User: The target is a DUF6950 domain-containing protein from Planctomycetia, possibly a single domain of it.

Target sequence: MQGNRKPGWESLLGEYLHASASKPFAWGSHDCALYAATWVLLATGSDHVSRWKGDYATEFGARRAMIDRGFETVEDIADHHLEEKPVTVAMRGDLVLHPQGALGICNGLFSHFVTPQGLCVEETLACLKAWGV

Starting minibinder, 93 residues: NEEEVKKFIRKTLREYKKIQSEVMELEDSEDATKEEFEKLFEKLMKLRKRHKKYADKFNKENPDNQEWKDLLGFIFAMIKRLIKRVEEAIKKN

In silico complex, binder last:
Amino acid sequence: MQGNRKPGWESLLGEYLHASASKPFAWGSHDCALYAATWVLLATGSDHVSRWKGDYATEFGARRAMIDRGFETVEDIADHHLEEKPVTVAMRGDLVLHPQGALGICNGLFSHFVTPQGLCVEETLACLKAWGV
Amino acid sequence: NEEEVKKFIRKTLREYKKIQSEVMELEDSEDATKEEFEKLFEKLMKLRKRHKKYADKFNKENPDNQEWKDLLGFIFAMIKRLIKRVEEAIKKN
């Protein structure tokens, strides 16, 4: 499952980035991993959301759910489902890994994240990894 | 040009992060005053005004540049959410 986006994904990305900026952070519904996974679902139809959404409600619960499924980090989840690519060739709509470990969405030169502390923007080239969407 | 937009965005993000850090310090402090939050609120209102003025002009002059429009809009949302957070802190104190 990689790089095979639905037609019109550019408009979908803009709408998603805008709508997600209004949503409060919530473990198990709108956290960094589900933020990224929901975009993957919208862009490609690949559903990695339904297995996780609603299964936890706290940071501890999220960590527990990941361990129970064989993952240590959100990076491991992305590695399992998507093909890694160099950050230098990440394009709009690809996923990226923030230096502090959150998954986010590449928007070109800058990438977008949702975190418990709020919304975040980081230069894409400062990110640690990217995955093709 | 692209370098000018990047410079503007970097400046805005740097100022935002500094104010956000100060808000978090005040929220953790037992001695934080309403006046301290009000000073941060004023800084955020100035930041919001500057960002909105720039974004409105940029979007008017570049109506088809969706990448920058989306980024500028996301940053505006960031600023507004921090303002709301500070407003709530002022009301509690």
């Amino acid at each position: 499952m990689q790089g095979n986006r639905k037609p019109g994904w550019e408009s979908l990305l803009g709408e998603y980035l805008h709508a997600s900026a209004s949503k409060p952070f919530a473990w198990g519904s709108h956290d960094c991993a589900l933020y990224a996974a929901t975009w993957v679902l919208l862009a490609t139809g690949s559903d990695h959301v339904s297995r996780w959404k609603g299964d936890y409600a706290t940071e501890f619960g999220a960590r527990r759910a990941m361990i129970d499924r064989g993952f240590e980090t959100v990076e491991d989840i992305a590695d399992h489902h998507l093909e890694e690519k160099p950050v230098t060739v990440a394009m709009r709509g690809d996923l990226v890994l923030h230096p502090q470990g959150a998954l986010g969405i590449c928007n070109g030169l800058f990438s977008h994240f949702v975190t418990p502390q709020g919304l975040c923007v980081e230069e894409t080239l400062a990110c640690l990894k990217a995955w093709g969407v | 040009n692209e370098e000018e937009v990047k410079k503007f965005i970097r400046k805005t993000l740097r100022e935002y992060k500094k104010i956000q850090s100060e808000v978090m310090e005040l929220e953790d402090s037992e001695d934080a005053t309403k006046e301290e939050f009000e000073k941060l609120f004023e800084k955020l209102m100035k930041l919001r005004k500057r960002h909105k003025k720039y974004a409105d002009k940029f979007n008017k002059e570049n109506p088809d540049n969706q990448e920058w429009k989306d980024l500028l809009g996301f940053i505006f949302a960031m600023i507004k959410r921090l303002i709301k957070r500070v407003e709530e802190a002022i009301k509690k104190n």

How does this design sit on the target?

Model: The structures and binding outcomes here are all predictions, with no measured affinities behind them. The binder uses its first and third helices. Its Ile9, Leu13, Trp68, Leu71, Phe74 and Met78 cover a largely hydrophobic patch made of target Leu109, Phe110, His112, Leu119 and Val121.

Around the patch, binder Arg10, Lys17 and Asp70 form salt bridges with target Glu123, Glu122 and Arg92, respectively. Binder Gln20, Arg81 and Arg85 hydrogen-bond to the target's backbone.

User: What does the replacement Gln20Lys do in the binder?

Model: Predicted affinity rises, and this design becomes the running best. On the first helix, lysine makes the same hydrogen bond to the backbone of target Gln117 that glutamine does, while binder Lys17 loses its salt bridge to target Glu122. These contacts do not explain the gain.

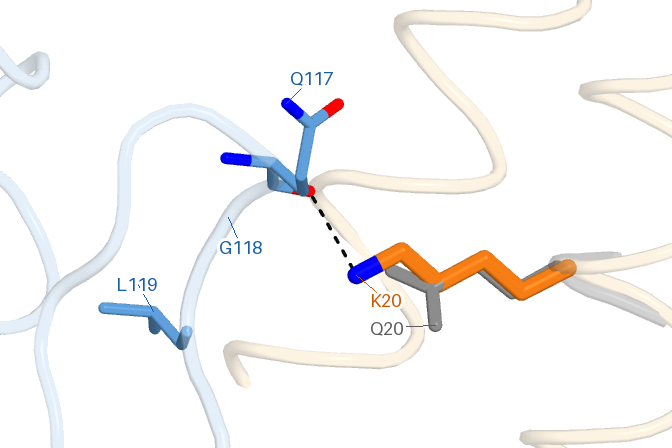
Gln20Lys beside target Gln117, Gly118 and Leu119, with the old side chain gray, the new one orange and target residues blue. Dashes in these pictures mark polar contacts in a single prediction; the description keeps to bonds found in a majority of the models.

User: What about Tyr16Val, Glu67Thr and Phe74Val together?

Model: That design is expected to be a far weaker binder and is set aside. In the running best, Tyr16 on the first helix only grazes target Leu119. On the third, Glu67 hydrogen-bonds to the target loop at Asn107 and Leu109, and Phe74 lies against target Ala21, His112, Leu119 and Val121. The variant cannot be placed reliably on the target. Shortening two well-engaged side chains may be the cause, but no one replacement can be blamed.

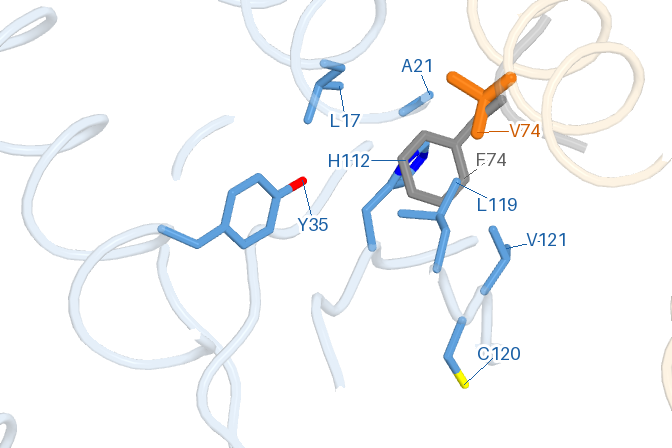
Phe74Val among target residues including Ala21, His112, Leu119 and Val121.

User: How does Leu71Val fare?

Model: Predicted affinity holds about level, so the running best stands. Leucine on the third helix touches target Phe110, His112 and Val121, and the shorter valine keeps the two rings but misses Val121. Binder Lys6 also shifts from target Leu109 to Phe110. A smaller hydrophobic side chain seems sufficient here.

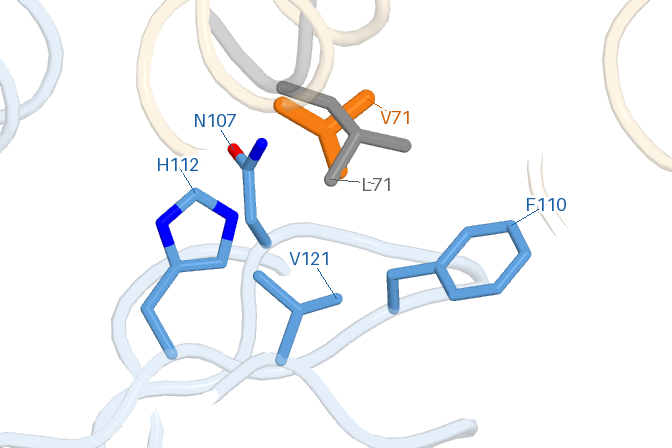
Leu71Val with target Asn107, Phe110, His112 and Val121.

User: And Leu13Tyr?

Model: Predicted affinity falls sharply, and leucine stays. From the first helix, Leu13 nestles against target Phe110 and Val121. Tyrosine still touches Val121 and hydrogen-bonds to its backbone, but loses Phe110. The larger, more polar ring probably fits this hydrophobic spot poorly, and the new bond does not appear to compensate.

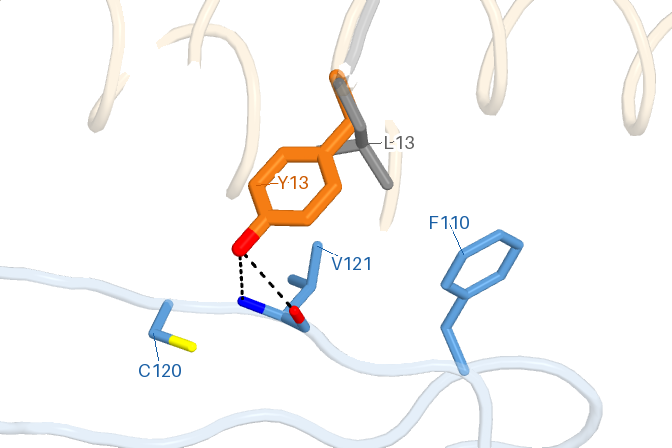
Leu13Tyr with target Phe110, Cys120 and Val121.

User: What happens with Met78Leu?

Model: It is computed to be strongly unfavorable and is dropped. Met78 on the third helix lies along target Leu119, Cys120 and Val121, whereas the leucine design has no dependable binding position. Both residues are hydrophobic, so shape is the likely issue: flexible, unbranched methionine may follow this strand in a way that leucine cannot.

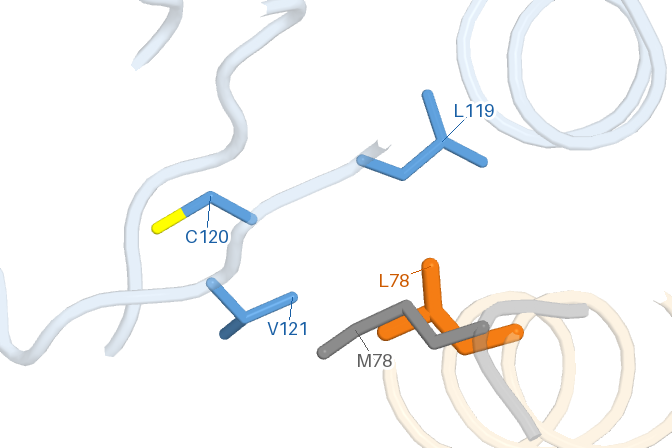
Met78Leu beside target Leu119, Cys120 and Val121.

User: Suppose the design takes Trp68Met, Asp70Thr and Leu71Val.

Model: It is expected to be a stronger binder, and all three third-helix replacements join the running best. Met68 keeps tryptophan's contact with target Leu109 but not with Phe110. Thr70 gives up aspartate's salt bridge to target Arg92 and rests against target Leu17 and Asn107. Val71 again keeps target Phe110 and His112 while losing Val121. Elsewhere, binder Lys6 moves from target Leu109 to Phe110, and binder Glu67 gains target Gly108.

Leu71Val is neutral alone, so the gain probably comes from one or both of the others, or from the combination.

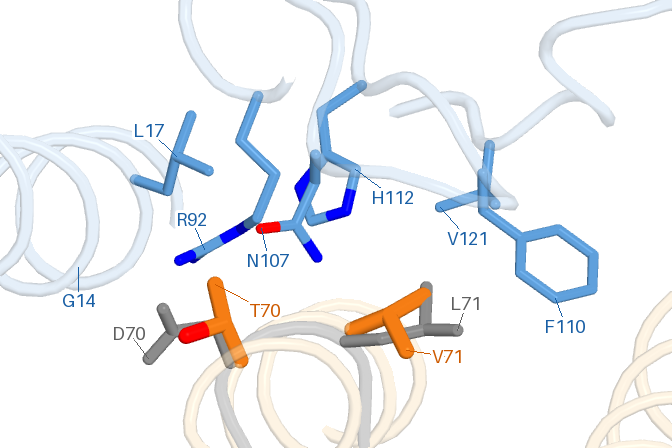
Asp70Thr and Leu71Val among target residues including Leu17, Arg92, Asn107, Phe110 and His112.

User: What do Phe74Asn and Arg81Phe do?

Model: Predicted affinity is essentially unchanged, and neither is kept. Asn74 loses the ring's contacts with target Ala21 and Val121, but stays against His112 and Leu119 and hydrogen-bonds to His112 and the backbone of target Leu17. Further along the third helix, Phe81 touches target Ser22, giving up arginine's contact with target Leu119 and its bonds to the backbone of Ala21 and Lys23.

Binder Ile75 and Ala77 gain target Val121 and Ala21, respectively, while binder Thr70 and Val71 lose target Asn107 and His112. The gains and losses may cancel.

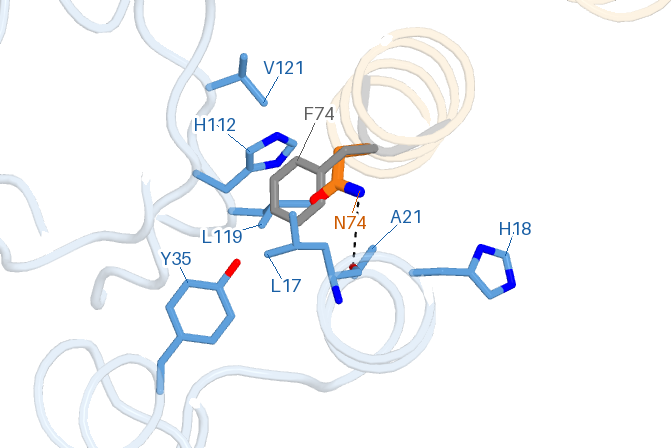
Phe74Asn among target residues including Leu17, Ala21, His112 and Leu119.

User: How about Lys20Gln with Ile75Val?

Model: The pair is computed to be neutral, leaving the running best as it is. Glutamine keeps the hydrogen bond to the backbone of target Gln117, and either side chain at position 75, on the third helix, only brushes target Val121. Restoring glutamine has no evident cost in this pairing, so lysine's earlier advantage may depend on context.

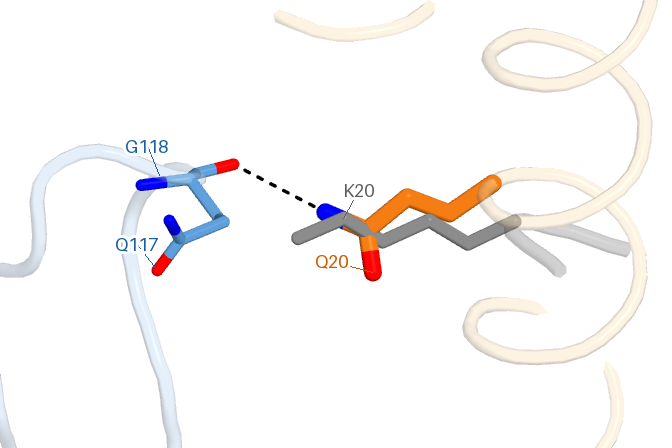
Lys20Gln beside target Gln117 and Gly118.

User: And Lys6Val with Gln66Asp?

Model: Predicted affinity rises, and both are carried forward. Val6 on the first helix keeps lysine's contact with target Phe110, without the salt bridge that Lys6 makes to target Glu123 in the previous running best. Position 66 on the third helix only skims target Arg92 before and after, and binder Met68 loses target Leu109. Valine may suit the aromatic ring, and aspartate may benefit from the nearby positive charge, but their effects cannot be separated.

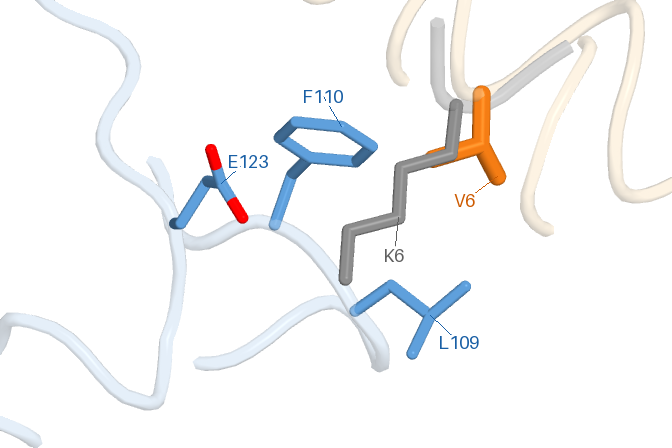
Lys6Val with target Leu109, Phe110 and Glu123.

User: What does Ile9Tyr give?

Model: The design is expected to be a much weaker binder, so isoleucine remains. Ile9 on the first helix touches target Phe110. Tyrosine does too, and also reaches target Val121 and Glu123 and hydrogen-bonds to the Val121 backbone. Binder Glu2 gains target Leu109, and binder Met68 gains Phe110. However, binder Val6 loses Phe110, and binder Leu13 loses both Phe110 and Val121. The bulky ring seems to win its contacts by displacing its neighbors.

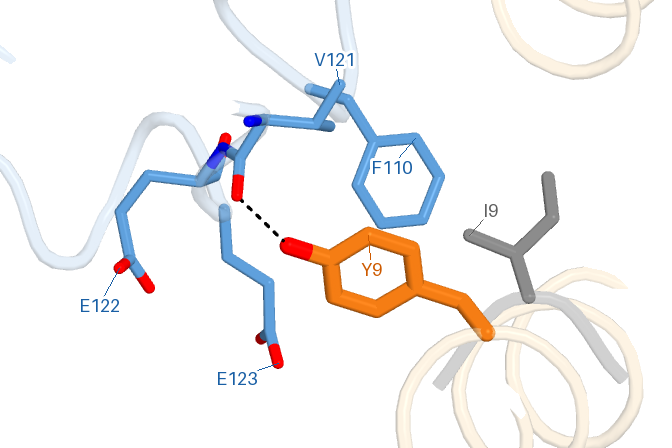
Ile9Tyr with target Phe110, Val121, Glu122 and Glu123.

User: What about Arg10Val, Leu13Ala and Glu67Phe?

Model: Predicted affinity falls steeply, and none is retained. In the running best, Arg10 on the first helix pairs with target Glu123, and Leu13 covers target Phe110 and Val121. Binder Glu67 lies against target Arg92, Asn107 and Gly108, with hydrogen bonds to Asn107 and the Leu109 backbone. No trustworthy arrangement emerges for the variant. Removing a charge pair, shrinking a hydrophobic side chain and putting a ring at a polar site could each contribute.

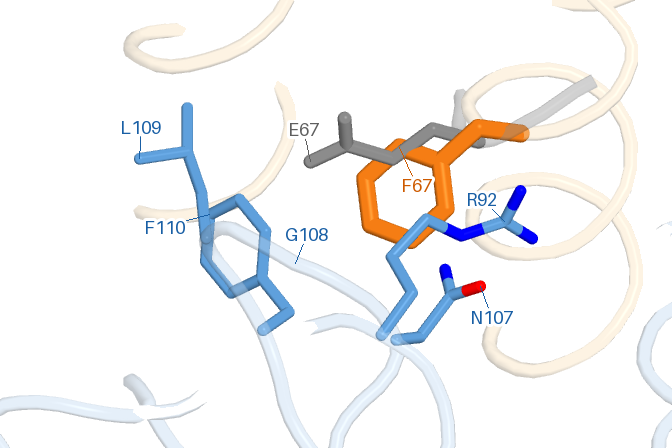
Glu67Phe, with the variant laid onto the earlier design's pose, near target Arg92, Asn107, Gly108, Leu109 and Phe110.

User: How do Glu2Tyr and Ala77Phe fare?

Model: Expected binding strength is about the same, so neither is adopted. Position 2, at the start of the first helix, hardly reaches target Leu109 with either residue. On the third helix, Ala77 just grazes target Ala21 and Leu119, while phenylalanine settles against target His18, Ala21 and Ser22. The ring fits, but the added contact brings no evident benefit.

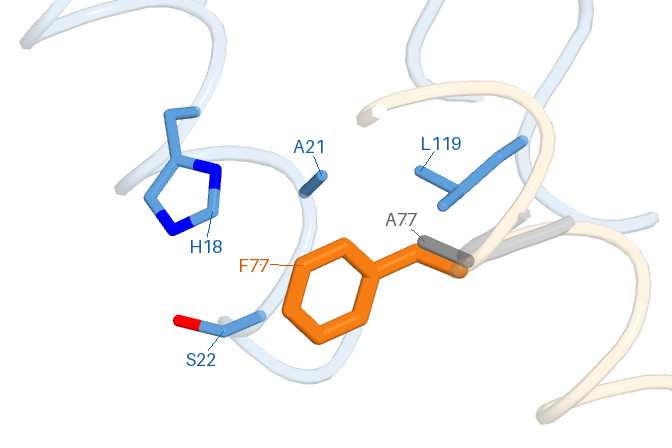
Ala77Phe with target His18, Ala21, Ser22 and Leu119.

User: And Arg85Lys?

Model: Predicted affinity hardly moves, and arginine stays. In the running best, this third-helix residue has only a glancing contact with target Gln117, and lysine has no lasting contact at all. There seems to be little to lose.

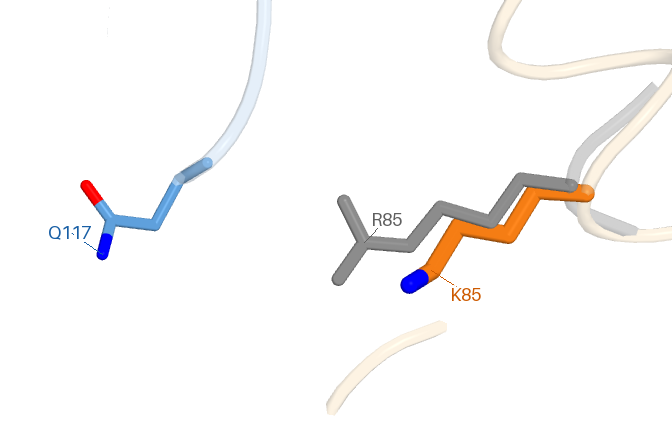
Arg85Lys near target Gln117.

User: What happens with Thr70Met?

Model: It is computed to be neutral, so threonine is kept. Methionine retains target Leu17 and exchanges target Asn107 for Gly14, while binder Val71 loses target His112. Either uncharged side chain appears to serve beside Leu17.

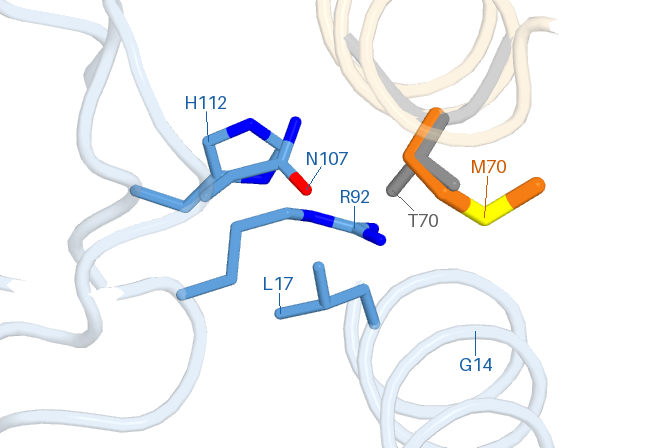
Thr70Met with target Gly14, Leu17, Arg92, Asn107 and His112.

User: What does Lys20Gly do?

Model: The design is expected to bind about as well as the running best, which keeps its lysine. Glycine loses the hydrogen bond to the backbone of target Gln117 and makes no stable contact in its place. That bond therefore seems dispensable in this design.

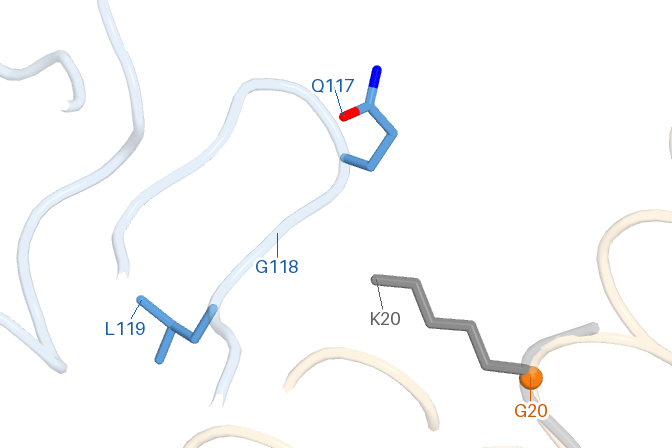
Lys20Gly beside target Gln117, Gly118 and Leu119.

User: And Arg81Glu?

Model: This replacement is computed to be favorable and enters the running best. Arginine touches target Leu119 and hydrogen-bonds to the backbone of target Ala21 and Lys23. Glutamate instead lies against target Gly118 and Leu119 and bonds to the Leu119 backbone. A carboxylate can accept a hydrogen bond from a backbone amide, so it may help fasten the third helix to the strand that binder Met78 already covers.

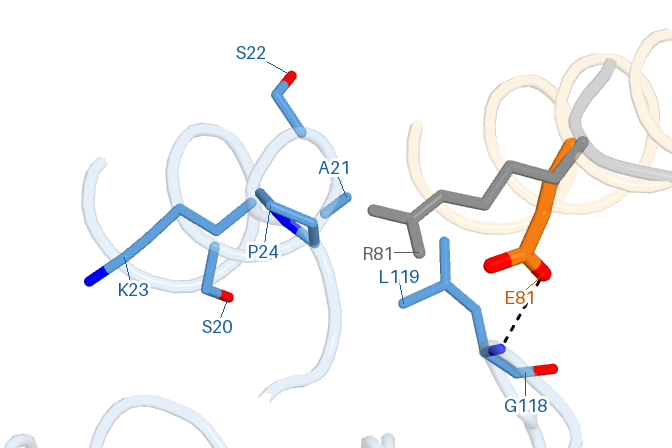
Arg81Glu among target residues including Ala21, Lys23, Gly118 and Leu119.

User: Which design is best overall?

Model: It is the one carrying Lys6Val, Gln20Lys, Gln66Asp, Trp68Met, Asp70Thr, Leu71Val and Arg81Glu. It is expected to be a far stronger binder than the starting design, and its interface is predicted with confidence.

Final sequence: NEEEVVKFIRKTLREYKKIKSEVMELEDSEDATKEEFEKLFEKLMKLRKRHKKYADKFNKENPDNDEMKTVLGFIFAMIKELIKRVEEAIKKN

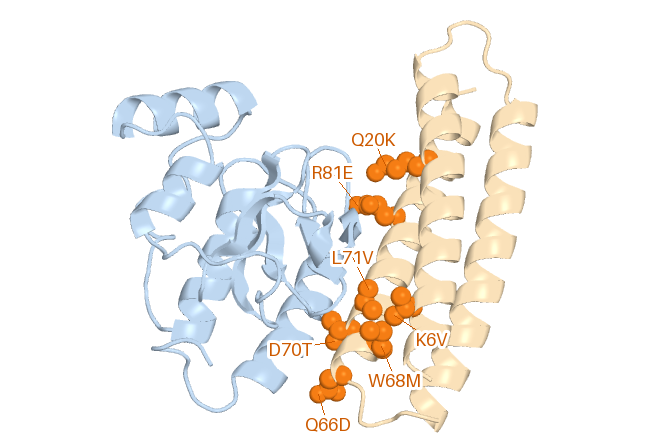
The whole final complex, with the target pale blue, the binder pale orange and side chains that differ from the start as orange spheres.

User: What does this target want from a binder?

Model: The predictions favor closely fitted hydrophobic side chains over target Phe110, Leu119 and Val121. Binder Val6, Ile9 and Leu13 supply aliphatic groups from the first helix, and Val71, Phe74 and a flexible Met78 complete the cover from the third. A hydrogen-bonding asparagine is tolerated at position 74, at least alongside Arg81Phe.

At the rim, they favor Glu81 bonding to the backbone of target Leu119. The best design also has an uncharged residue at position 70 beside target Leu17, Glu67 against the target's Asn107 loop, and salt bridges from Arg10 and Lys17 to target Glu123 and Glu122, though their separate contributions are unknown. Binder positions 2, 75, 77 and 85 tolerate the replacements tried, as does position 20 in later designs.

The predictions argue against tyrosine at binder positions 9 or 13, leucine at 78, and the combined replacements that remove Glu67 while shrinking Leu13 or Phe74. They favor preserving the fit around target Phe110 and Val121 over adding a hydrogen bond at its expense.